# Recognition of a DUF1236 protein by an antibody Fv

The surface covered in this study belonged to a DUF1236 domain-containing protein from Hyphomicrobiales. It comprised largely nonpolar strand residues, a short stretch of helix, and loops bearing both acidic and basic side chains.

Target sequence: MKEVHVAPVKEVDFTVSVGMTIPKKVRLERLPPRVVKIVPQYKGYRFFILADGRIVIVDPDALTIVYIIEA

Starting Fv: VH: QVQLVQSGAEVKKPGSSVKVSCKASGYTLKTYFMSWVRQAPGQGLEWMGRILPLLDAENYAQKFQGRVTITADKSTSTAYMELSSLRSEDTAVYYCAREEFTPGRPGGFDYWGQGTTVTVSS VL: QSVLTQPPSASGTPGQRVTISCSGSSSNIEDTSVNWYQQLPGTAPKLLIYDNNKRPRGVPDRFSGSKSGTSASLAISGLQSEDEADYYCAAYDSNTEISVFGGGIKLTVL

The predicted pose of the binder on its target:
Amino acid sequence: MKEVHVAPVKEVDFTVSVGMTIPKKVRLERLPPRVVKIVPQYKGYRFFILADGRIVIVDPDALTIVYIIEA
Amino acid sequence: QVQLVQSGAEVKKPGSSVKVSCKASGYTLKTYFMSWVRQAPGQGLEWMGRILPLLDAENYAQKFQGRVTITADKSTSTAYMELSSLRSEDTAVYYCAREEFTPGRPGGFDYWGQGTTVTVSS
Amino acid sequence: QSVLTQPPSASGTPGQRVTISCSGSSSNIEDTSVNWYQQLPGTAPKLLIYDNNKRPRGVPDRFSGSKSGTSASLAISGLQSEDEADYYCAAYDSNTEISVFGGGIKLTVL
Repeated sequence: MKEVHVAPVKEVDFTVSVGMTIPKKVRLERLPPRVVKIVPQYKGYRFFILADGRIVIVDPDALTIVYIIEA
Repeated sequence: QVQLVQSGAEVKKPGSSVKVSCKASGYTLKTYFMSWVRQAPGQGLEWMGRILPLLDAENYAQKFQGRVTITADKSTSTAYMELSSLRSEDTAVYYCAREEFTPGRPGGFDYWGQGTTVTVSS
Repeated sequence: QSVLTQPPSASGTPGQRVTISCSGSSSNIEDTSVNWYQQLPGTAPKLLIYDNNKRPRGVPDRFSGSKSGTSASLAISGLQSEDEADYYCAAYDSNTEISVFGGGIKLTVL
């Protein structure tokens, strides 16, 4: 079995909270229709997902976290 | 121990469809991307698309748009790739691959299935 | 045509250092993480390098990756006969929002 080892900082190397800036290297995805229905005010924003299932909504221009959908 | 086990080889006629399965174990399927990558004989790797099972969100390479459907059944930890309107140039080995992507530790395709040979012949 | 460009082949002798190149664009190699895959004959690809220059557990330190601008490189030092394989670079393209591969390079160990 082969495993990619990551330091014990919980799967991320930046603070995940509303208002925080994220690194440019973080891959962002377009909101799928299912997520847009939950947060229609953020249509056109991007997201990434945490290993624990939280969905993090990002302003793609400012690279700032604007909302977190709890798993 | 992460493992991806794919369904067996298929021989298909032009114009038909094939659906390949990829059963995942050793991790939680719904929170990782599952990608499908194919390789024609003597050729390179070609990314076809992916699914994020948590959100039922799919993304496809433009070349396959309209012919490929990627799905996942979270209850059985199984992903599927269906390719329709098969042609001889679709003869290839089809791989599923887990896409290691976590913010702050970007990864690649860290685990691959064994591959499924699909032969399209008239 | 592959989105990322690799030479079709390379060769070396045991003990030699070889460098395998990969060219892309600002929307893929420059903006995102570059990964490298090794494919031995008749087997599935294996993740060799991720996040430009990191090695998964079990990958020997004679494999190293680097990136500058829109180009990436895989270096193999102390070349061994078992390194004979196909090597693929890969990245995400932020404009098209798809994963992209290089065309692959066949490394022959003479």

All structures and binding effects described here were predicted by computation, and none was measured. A script chose the mutations, and each trial was built on and compared with the template, the best design up to that point. Numbering runs sequentially along each chain rather than by an antibody scheme. Binder residues are marked VH or VL, and unmarked residues belong to the target.

## The central loops and CDR-H2

Trial 1 combined VH T102K/VL E97Y, and the predicted outcome was a loss of affinity. The mutations added a positive charge to CDR-H3 and removed a negative one from CDR-L3. Neither the starting Fv nor the variant could be placed reliably on the target, so no contact explained the loss.

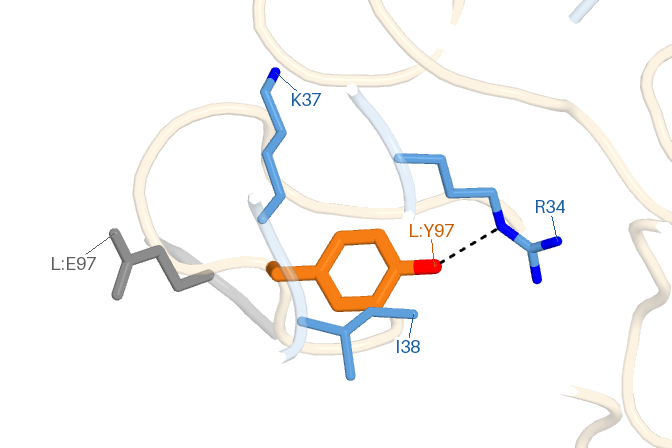
VL E97Y near target Arg34, Lys37 and Ile38, with the earlier binder overlaid on the new pose, the old side chain in gray, the new one in orange and target residues in blue. The close-ups each come from a single predicted structure, whose polar contacts are dashed; some don't hold up in repeat predictions, and the text doesn't count them.

In the VH L55Y variant of trial 2, the binder's computed hold on the target was weaker. A branched aliphatic side chain in CDR-H2 had become a larger phenol, but the binding geometry remained uncertain and offered no explanation.

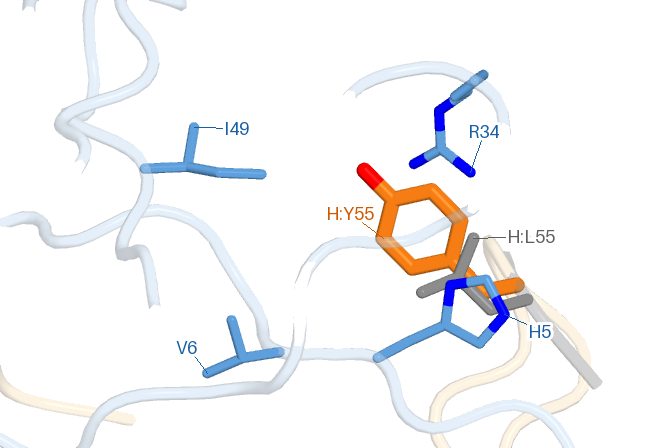
VH L55Y with target His5, Val6, Arg34 and Ile49, the earlier binder overlaid on the new pose.

Introducing VH F101R in trial 3 was predicted to raise binding. The complex now had a well-defined arrangement, in which the new CDR-H3 arginine formed a salt bridge with target Glu29 and lay against Arg27 despite their like charges. An ion pair, which phenylalanine cannot make, may have helped to select one orientation. This variant became the template.

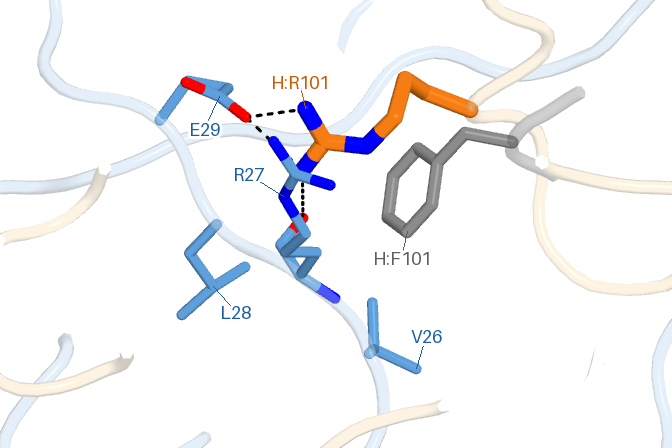
VH F101R beside target Val26, Arg27, Leu28 and Glu29.

## Around target Arg27, Glu29 and Arg30

Introducing VL Y92M into the binder in trial 4 greatly decreased its predicted affinity. The CDR-L3 tyrosine had rested against target Arg27, whereas the methionine variant had no dependable binding mode. A flat aromatic ring probably supported the arginine better than a flexible thioether could.

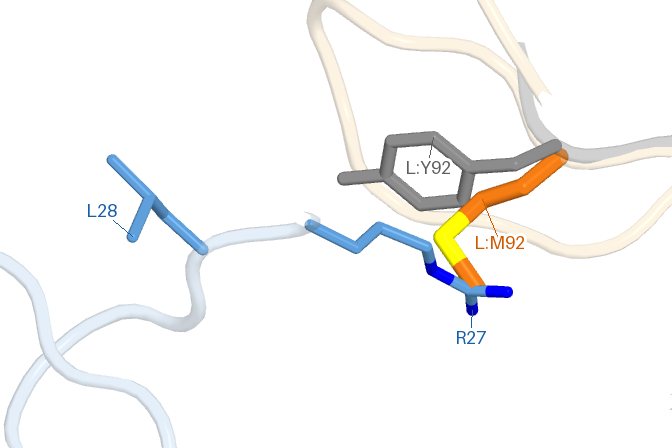
VL Y92M with target Arg27 and Leu28, the variant overlaid on the template's pose.

In the VH R50N variant of trial 5, modelled recognition was far poorer than in the template. VH Arg50 in CDR-H2 had formed its own salt bridge with target Glu29, and after the mutation the Fv's position became uncertain. Asparagine, short and neutral, presumably lacked both the reach and the charge for this role.

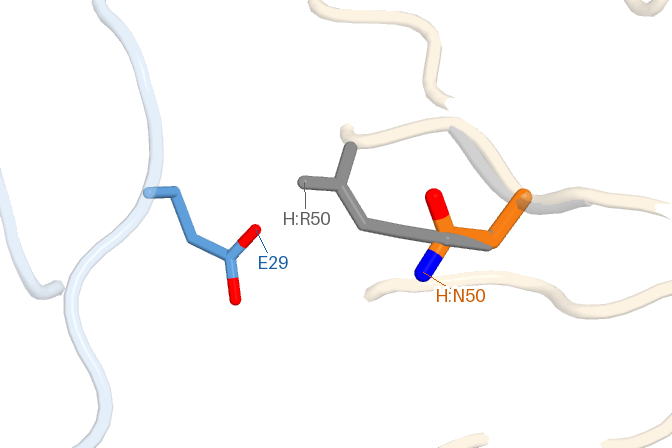
VH R50N with target Glu29, the variant overlaid on the template's pose.

With VH G104R, in trial 6, the binder was expected to bind much less avidly. The CDR-H3 glycine had only grazed target Glu11 and Val12, and the variant could not be positioned with confidence. The nearby acid was evidently not enough to make arginine suitable, although such sparse contacts left the cause unclear.

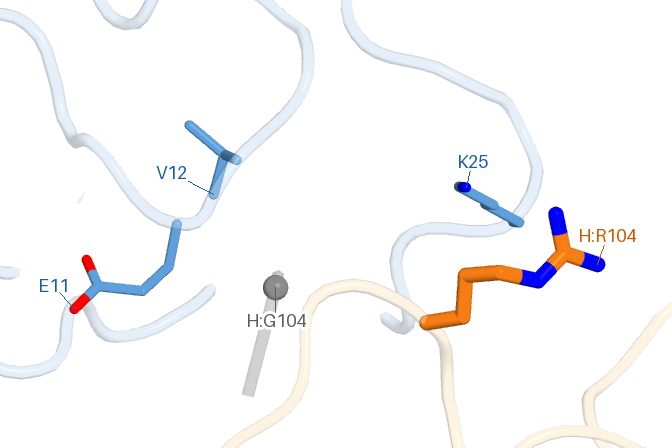
VH G104R with target Glu11, Val12 and Lys25, the variant overlaid on the template's pose.

For VL E97T, in trial 7, the predicted outcome was a large loss of affinity. The CDR-L3 glutamate had made salt bridges with target Arg30 and Arg46, while threonine yielded no reliable complex. This basic patch appeared to need a carboxylate, for which a short neutral side chain was a poor substitute.

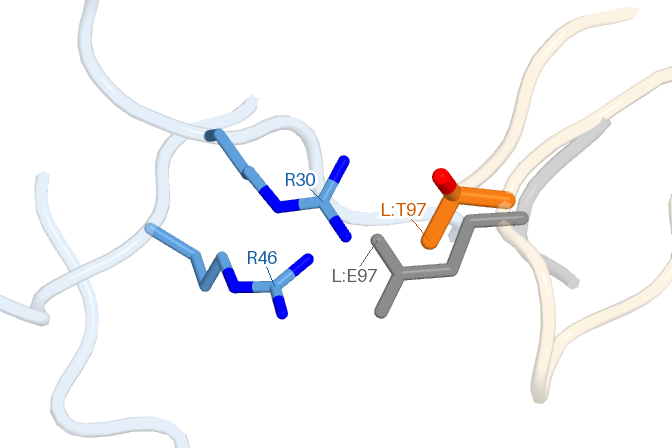
VL E97T with target Arg30 and Arg46, the variant overlaid on the template's pose.

## Along CDR-H3

In the VH E99Q/T102L variant of trial 8, the computed hold on the target was much weaker. VH Glu99 had formed an ion pair with target Arg27, and VH Thr102 had fitted against Leu50 and Ala51. The variant's binding geometry was unresolved. Loss of the charge, crowding by leucine, or both could have been responsible.

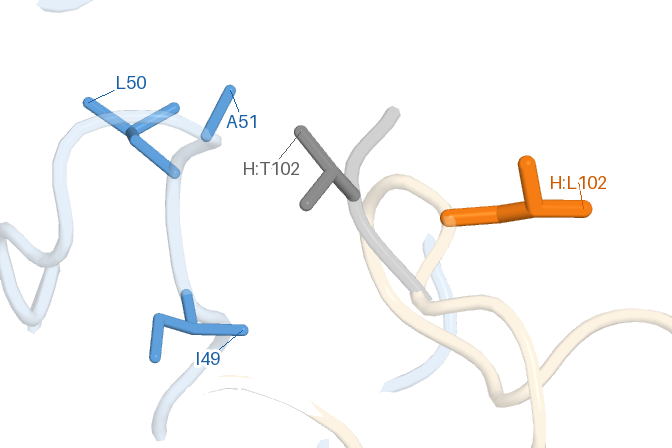
VH T102L with target Ile49, Leu50 and Ala51, the variant overlaid on the template's pose.

Introducing VH R105N/G108I in trial 9 was predicted to raise binding greatly. VH Arg105 had only brushed target Glu11 and Ala51, and neither VH Gly108 nor either new residue made a persistent contact. The Fv nevertheless shifted on the target. VH Phe33 came against Phe47, while VH Arg101 met Ala51 and hydrogen-bonded to its backbone, leaving the like charge of Arg27 behind. The salt bridge from VH Glu99 to Arg27 and the contact of VH Leu52 with Ile49 were lost.

The benefit therefore seemed indirect. Removing a charge and replacing a flexible glycine with a β-branched residue may have reshaped the loop, although the two contributions could not be separated. Both mutations joined VH F101R in the template.

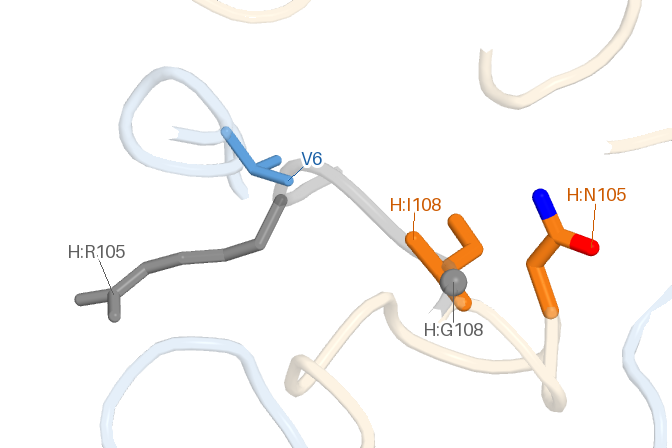
VH R105N/G108I with target Val6, the earlier binder overlaid on the new pose.

Introducing VH P103A in trial 10 sharply decreased the predicted affinity. Proline had nestled against target Val12, Leu50 and Ala51, whereas alanine made only a main-chain hydrogen bond with Arg27. VH Gly104 lost its own backbone bond to Arg27, and VH Tyr111 lost a hydrogen bond to His5. The proline ring probably supplied both a compact nonpolar surface and a useful restraint on the loop.

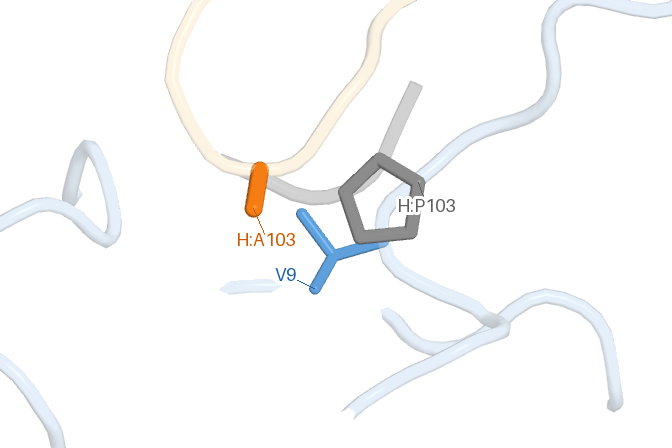
VH P103A with target Val9, the earlier binder overlaid on the new pose.

In the VH G104E variant of trial 11, modelled recognition was poorer than in the template. Glutamate lay against target Val12 and Lys25 and formed a salt bridge with the lysine, but it also approached the negatively charged Asp13. The backbone bond to Arg27 passed from VH Gly104 to VH Pro103, which left Leu50 and Ala51. VH Arg101 lost contact with Asp52, while VH Leu52 regained Ile49 and VL Tyr92 regained Arg27. Repulsion and the cost of desolvating a carboxylate may have outweighed the new ion pair.

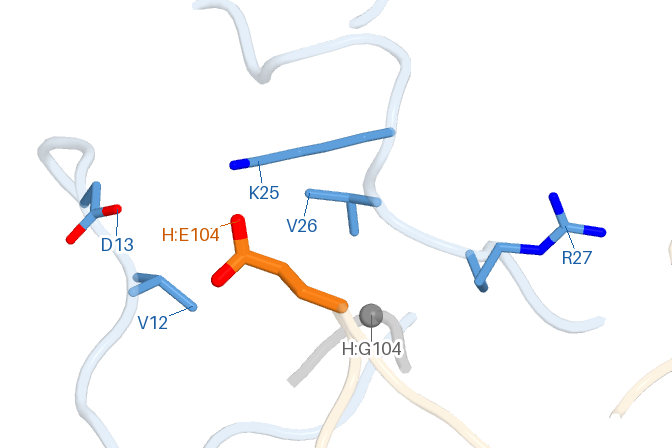
VH G104E among target Val12, Asp13, Lys25, Val26 and Arg27.

## The target's strands and neighbouring loops

With VH F33Y, in trial 12, the binder was expected to bind less avidly. The CDR-H1 phenylalanine had touched target Glu29 and Phe47, but tyrosine kept only Glu29. VH Arg101 recovered its salt bridge with Glu29 while losing its packing against Ile49 and Ala51 and its hydrogen bond to the Ala51 backbone. New contacts of VH Leu52 with Ile49 and VH Ile108 with Val6 did not compensate. The added hydroxyl was perhaps poorly accommodated beside the nonpolar strand.

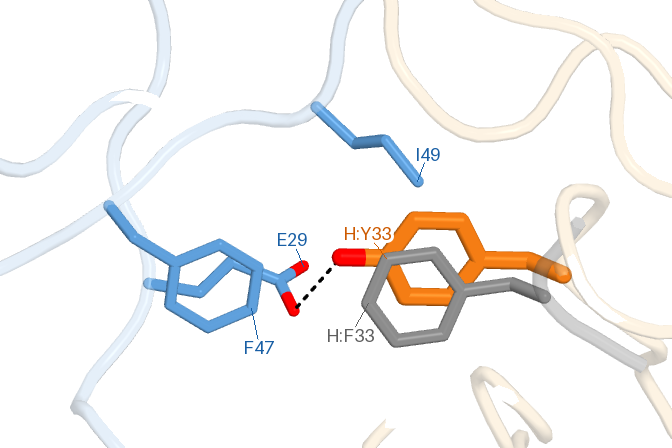
VH F33Y beside target Glu29, Phe47 and Ile49.

For VH T102Y/P103Y, in trial 13, the predicted outcome was a loss of affinity. VH Tyr102 kept threonine's contact with target Val9 and added Lys10. VH Tyr103 retained Val12, exchanged Leu50 and Ala51 for Asp13, Phe14, Lys25 and Val26, and hydrogen-bonded to the backbones of Glu11, Asp13 and Arg27.

The Fv also moved, bringing VH Thr31 and VH Tyr32 onto Ala51. VH Phe33 parted from Glu29 and Phe47, and the salt bridge from VH Arg50 to Glu29 broke. The extensive local contacts apparently came at the expense of more valuable ones elsewhere, though neither tyrosine could be blamed alone.

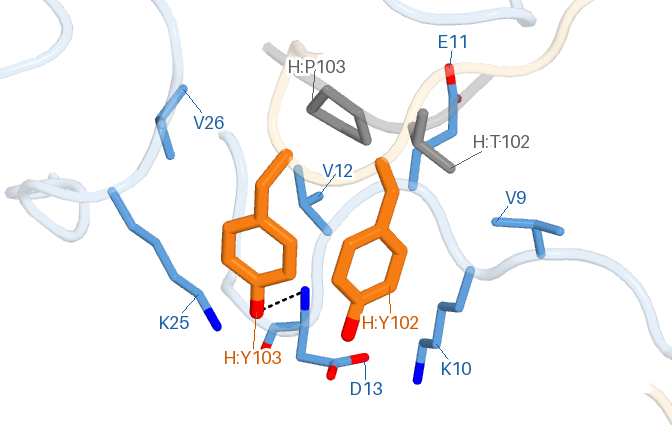
VH T102Y/P103Y with target Val9 through Asp13, Lys25 and Val26, the earlier binder overlaid on the new pose.

In the VH R101Y/VL T32S variant of trial 14, the computed hold on the target was far weaker. VH Arg101 had run along target Ile49, Ala51, Asp52 and Gly53 and bonded to the Ala51 backbone, whereas VL Thr32 in CDR-L1 had scarcely reached Arg27. No trustworthy geometry emerged for the variant. Losing the arginine was the likelier cause, consistent with the poorer showing of phenylalanine there, but the trial did not isolate it.

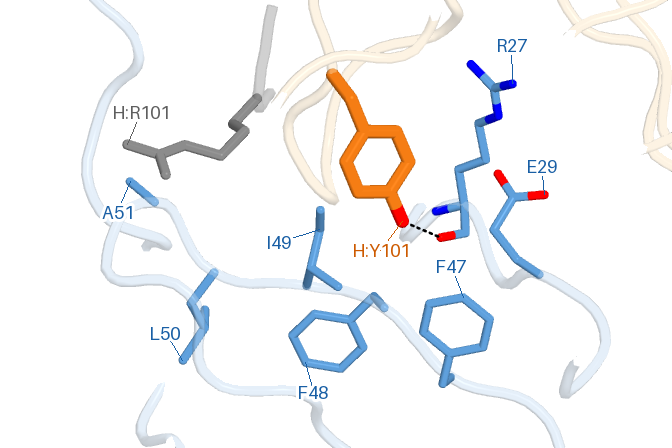
VH R101Y with target Arg27, Glu29 and Phe47 through Ala51.

Introducing VH G104Y in trial 15 was predicted to raise binding. Tyrosine settled against target Val9, Lys25 and Val26, and both VH Phe33 and VH Leu52 gained contact with Ile49. VH Pro103 took over glycine's backbone bond to Arg27 and released Leu50 and Ala51. Much the same rearrangement had accompanied glutamate, so the difference probably lay in the side chain itself. A neutral ring could cover the valines and the lysine's aliphatic stem without bringing charge into a region of mixed charges, as glutamate had done and arginine might have done in an earlier template. The mutation was retained.

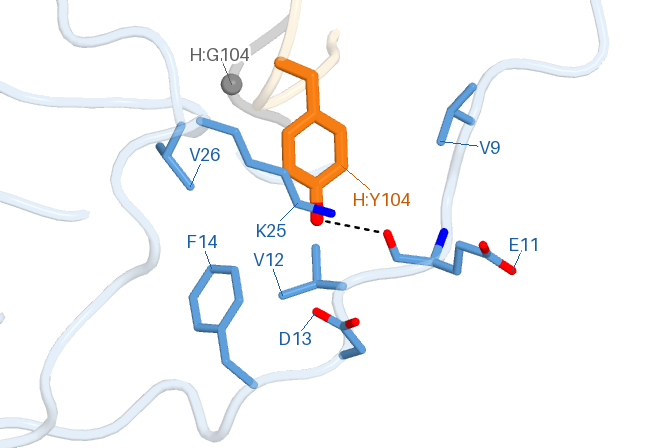
VH G104Y among target Val9, Glu11 through Phe14, Lys25 and Val26.

## The assembled interface

The best design carried VH F101R/G104Y/R105N/G108I and an unchanged VL. It had a confidently modelled interface and was predicted to bind far better than the starting Fv.

Final Fv: VH: QVQLVQSGAEVKKPGSSVKVSCKASGYTLKTYFMSWVRQAPGQGLEWMGRILPLLDAENYAQKFQGRVTITADKSTSTAYMELSSLRSEDTAVYYCAREERTPYNPGIFDYWGQGTTVTVSS VL: QSVLTQPPSASGTPGQRVTISCSGSSSNIEDTSVNWYQQLPGTAPKLLIYDNNKRPRGVPDRFSGSKSGTSASLAISGLQSEDEADYYCAAYDSNTEISVFGGGIKLTVL

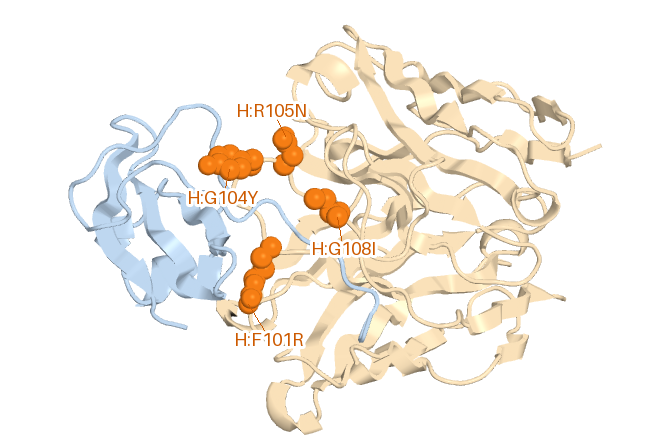
The whole final complex, with the target in pale blue, the binder in pale orange and the side chains that differ from the start as orange spheres.

In this complex, VH Leu52, VH Leu54, VH Leu55 and VH Ala57 together covered a nonpolar patch formed by target Pro32, Val35, Phe47, Ile49 and Ile55. VH Asp56 paired with Arg34 and VL Asp31 with Arg27, while VL Tyr50 and VL Arg57 engaged the segment from His5 to Ala7.

The predictions favored a binder that combined this nonpolar cover with matched charges: arginine at VH 50 for target Glu29, and glutamate at VL 97 for Arg30 and Arg46. They preferred phenylalanine to tyrosine at VH 33, leucine to tyrosine at VH 55 and, in an earlier template, tyrosine to methionine at VL 92. In CDR-H3 they favored a long, hydrogen-bonding arginine at VH 101, a compact proline at VH 103 and a neutral aromatic at VH 104, supported by asparagine at VH 105 together with isoleucine at VH 108. They disfavored neutralizing VH 50 or VL 97, placing either charge at VH 104, and enlarging VH 102 and VH 103 together, which gained local contacts but displaced established ones.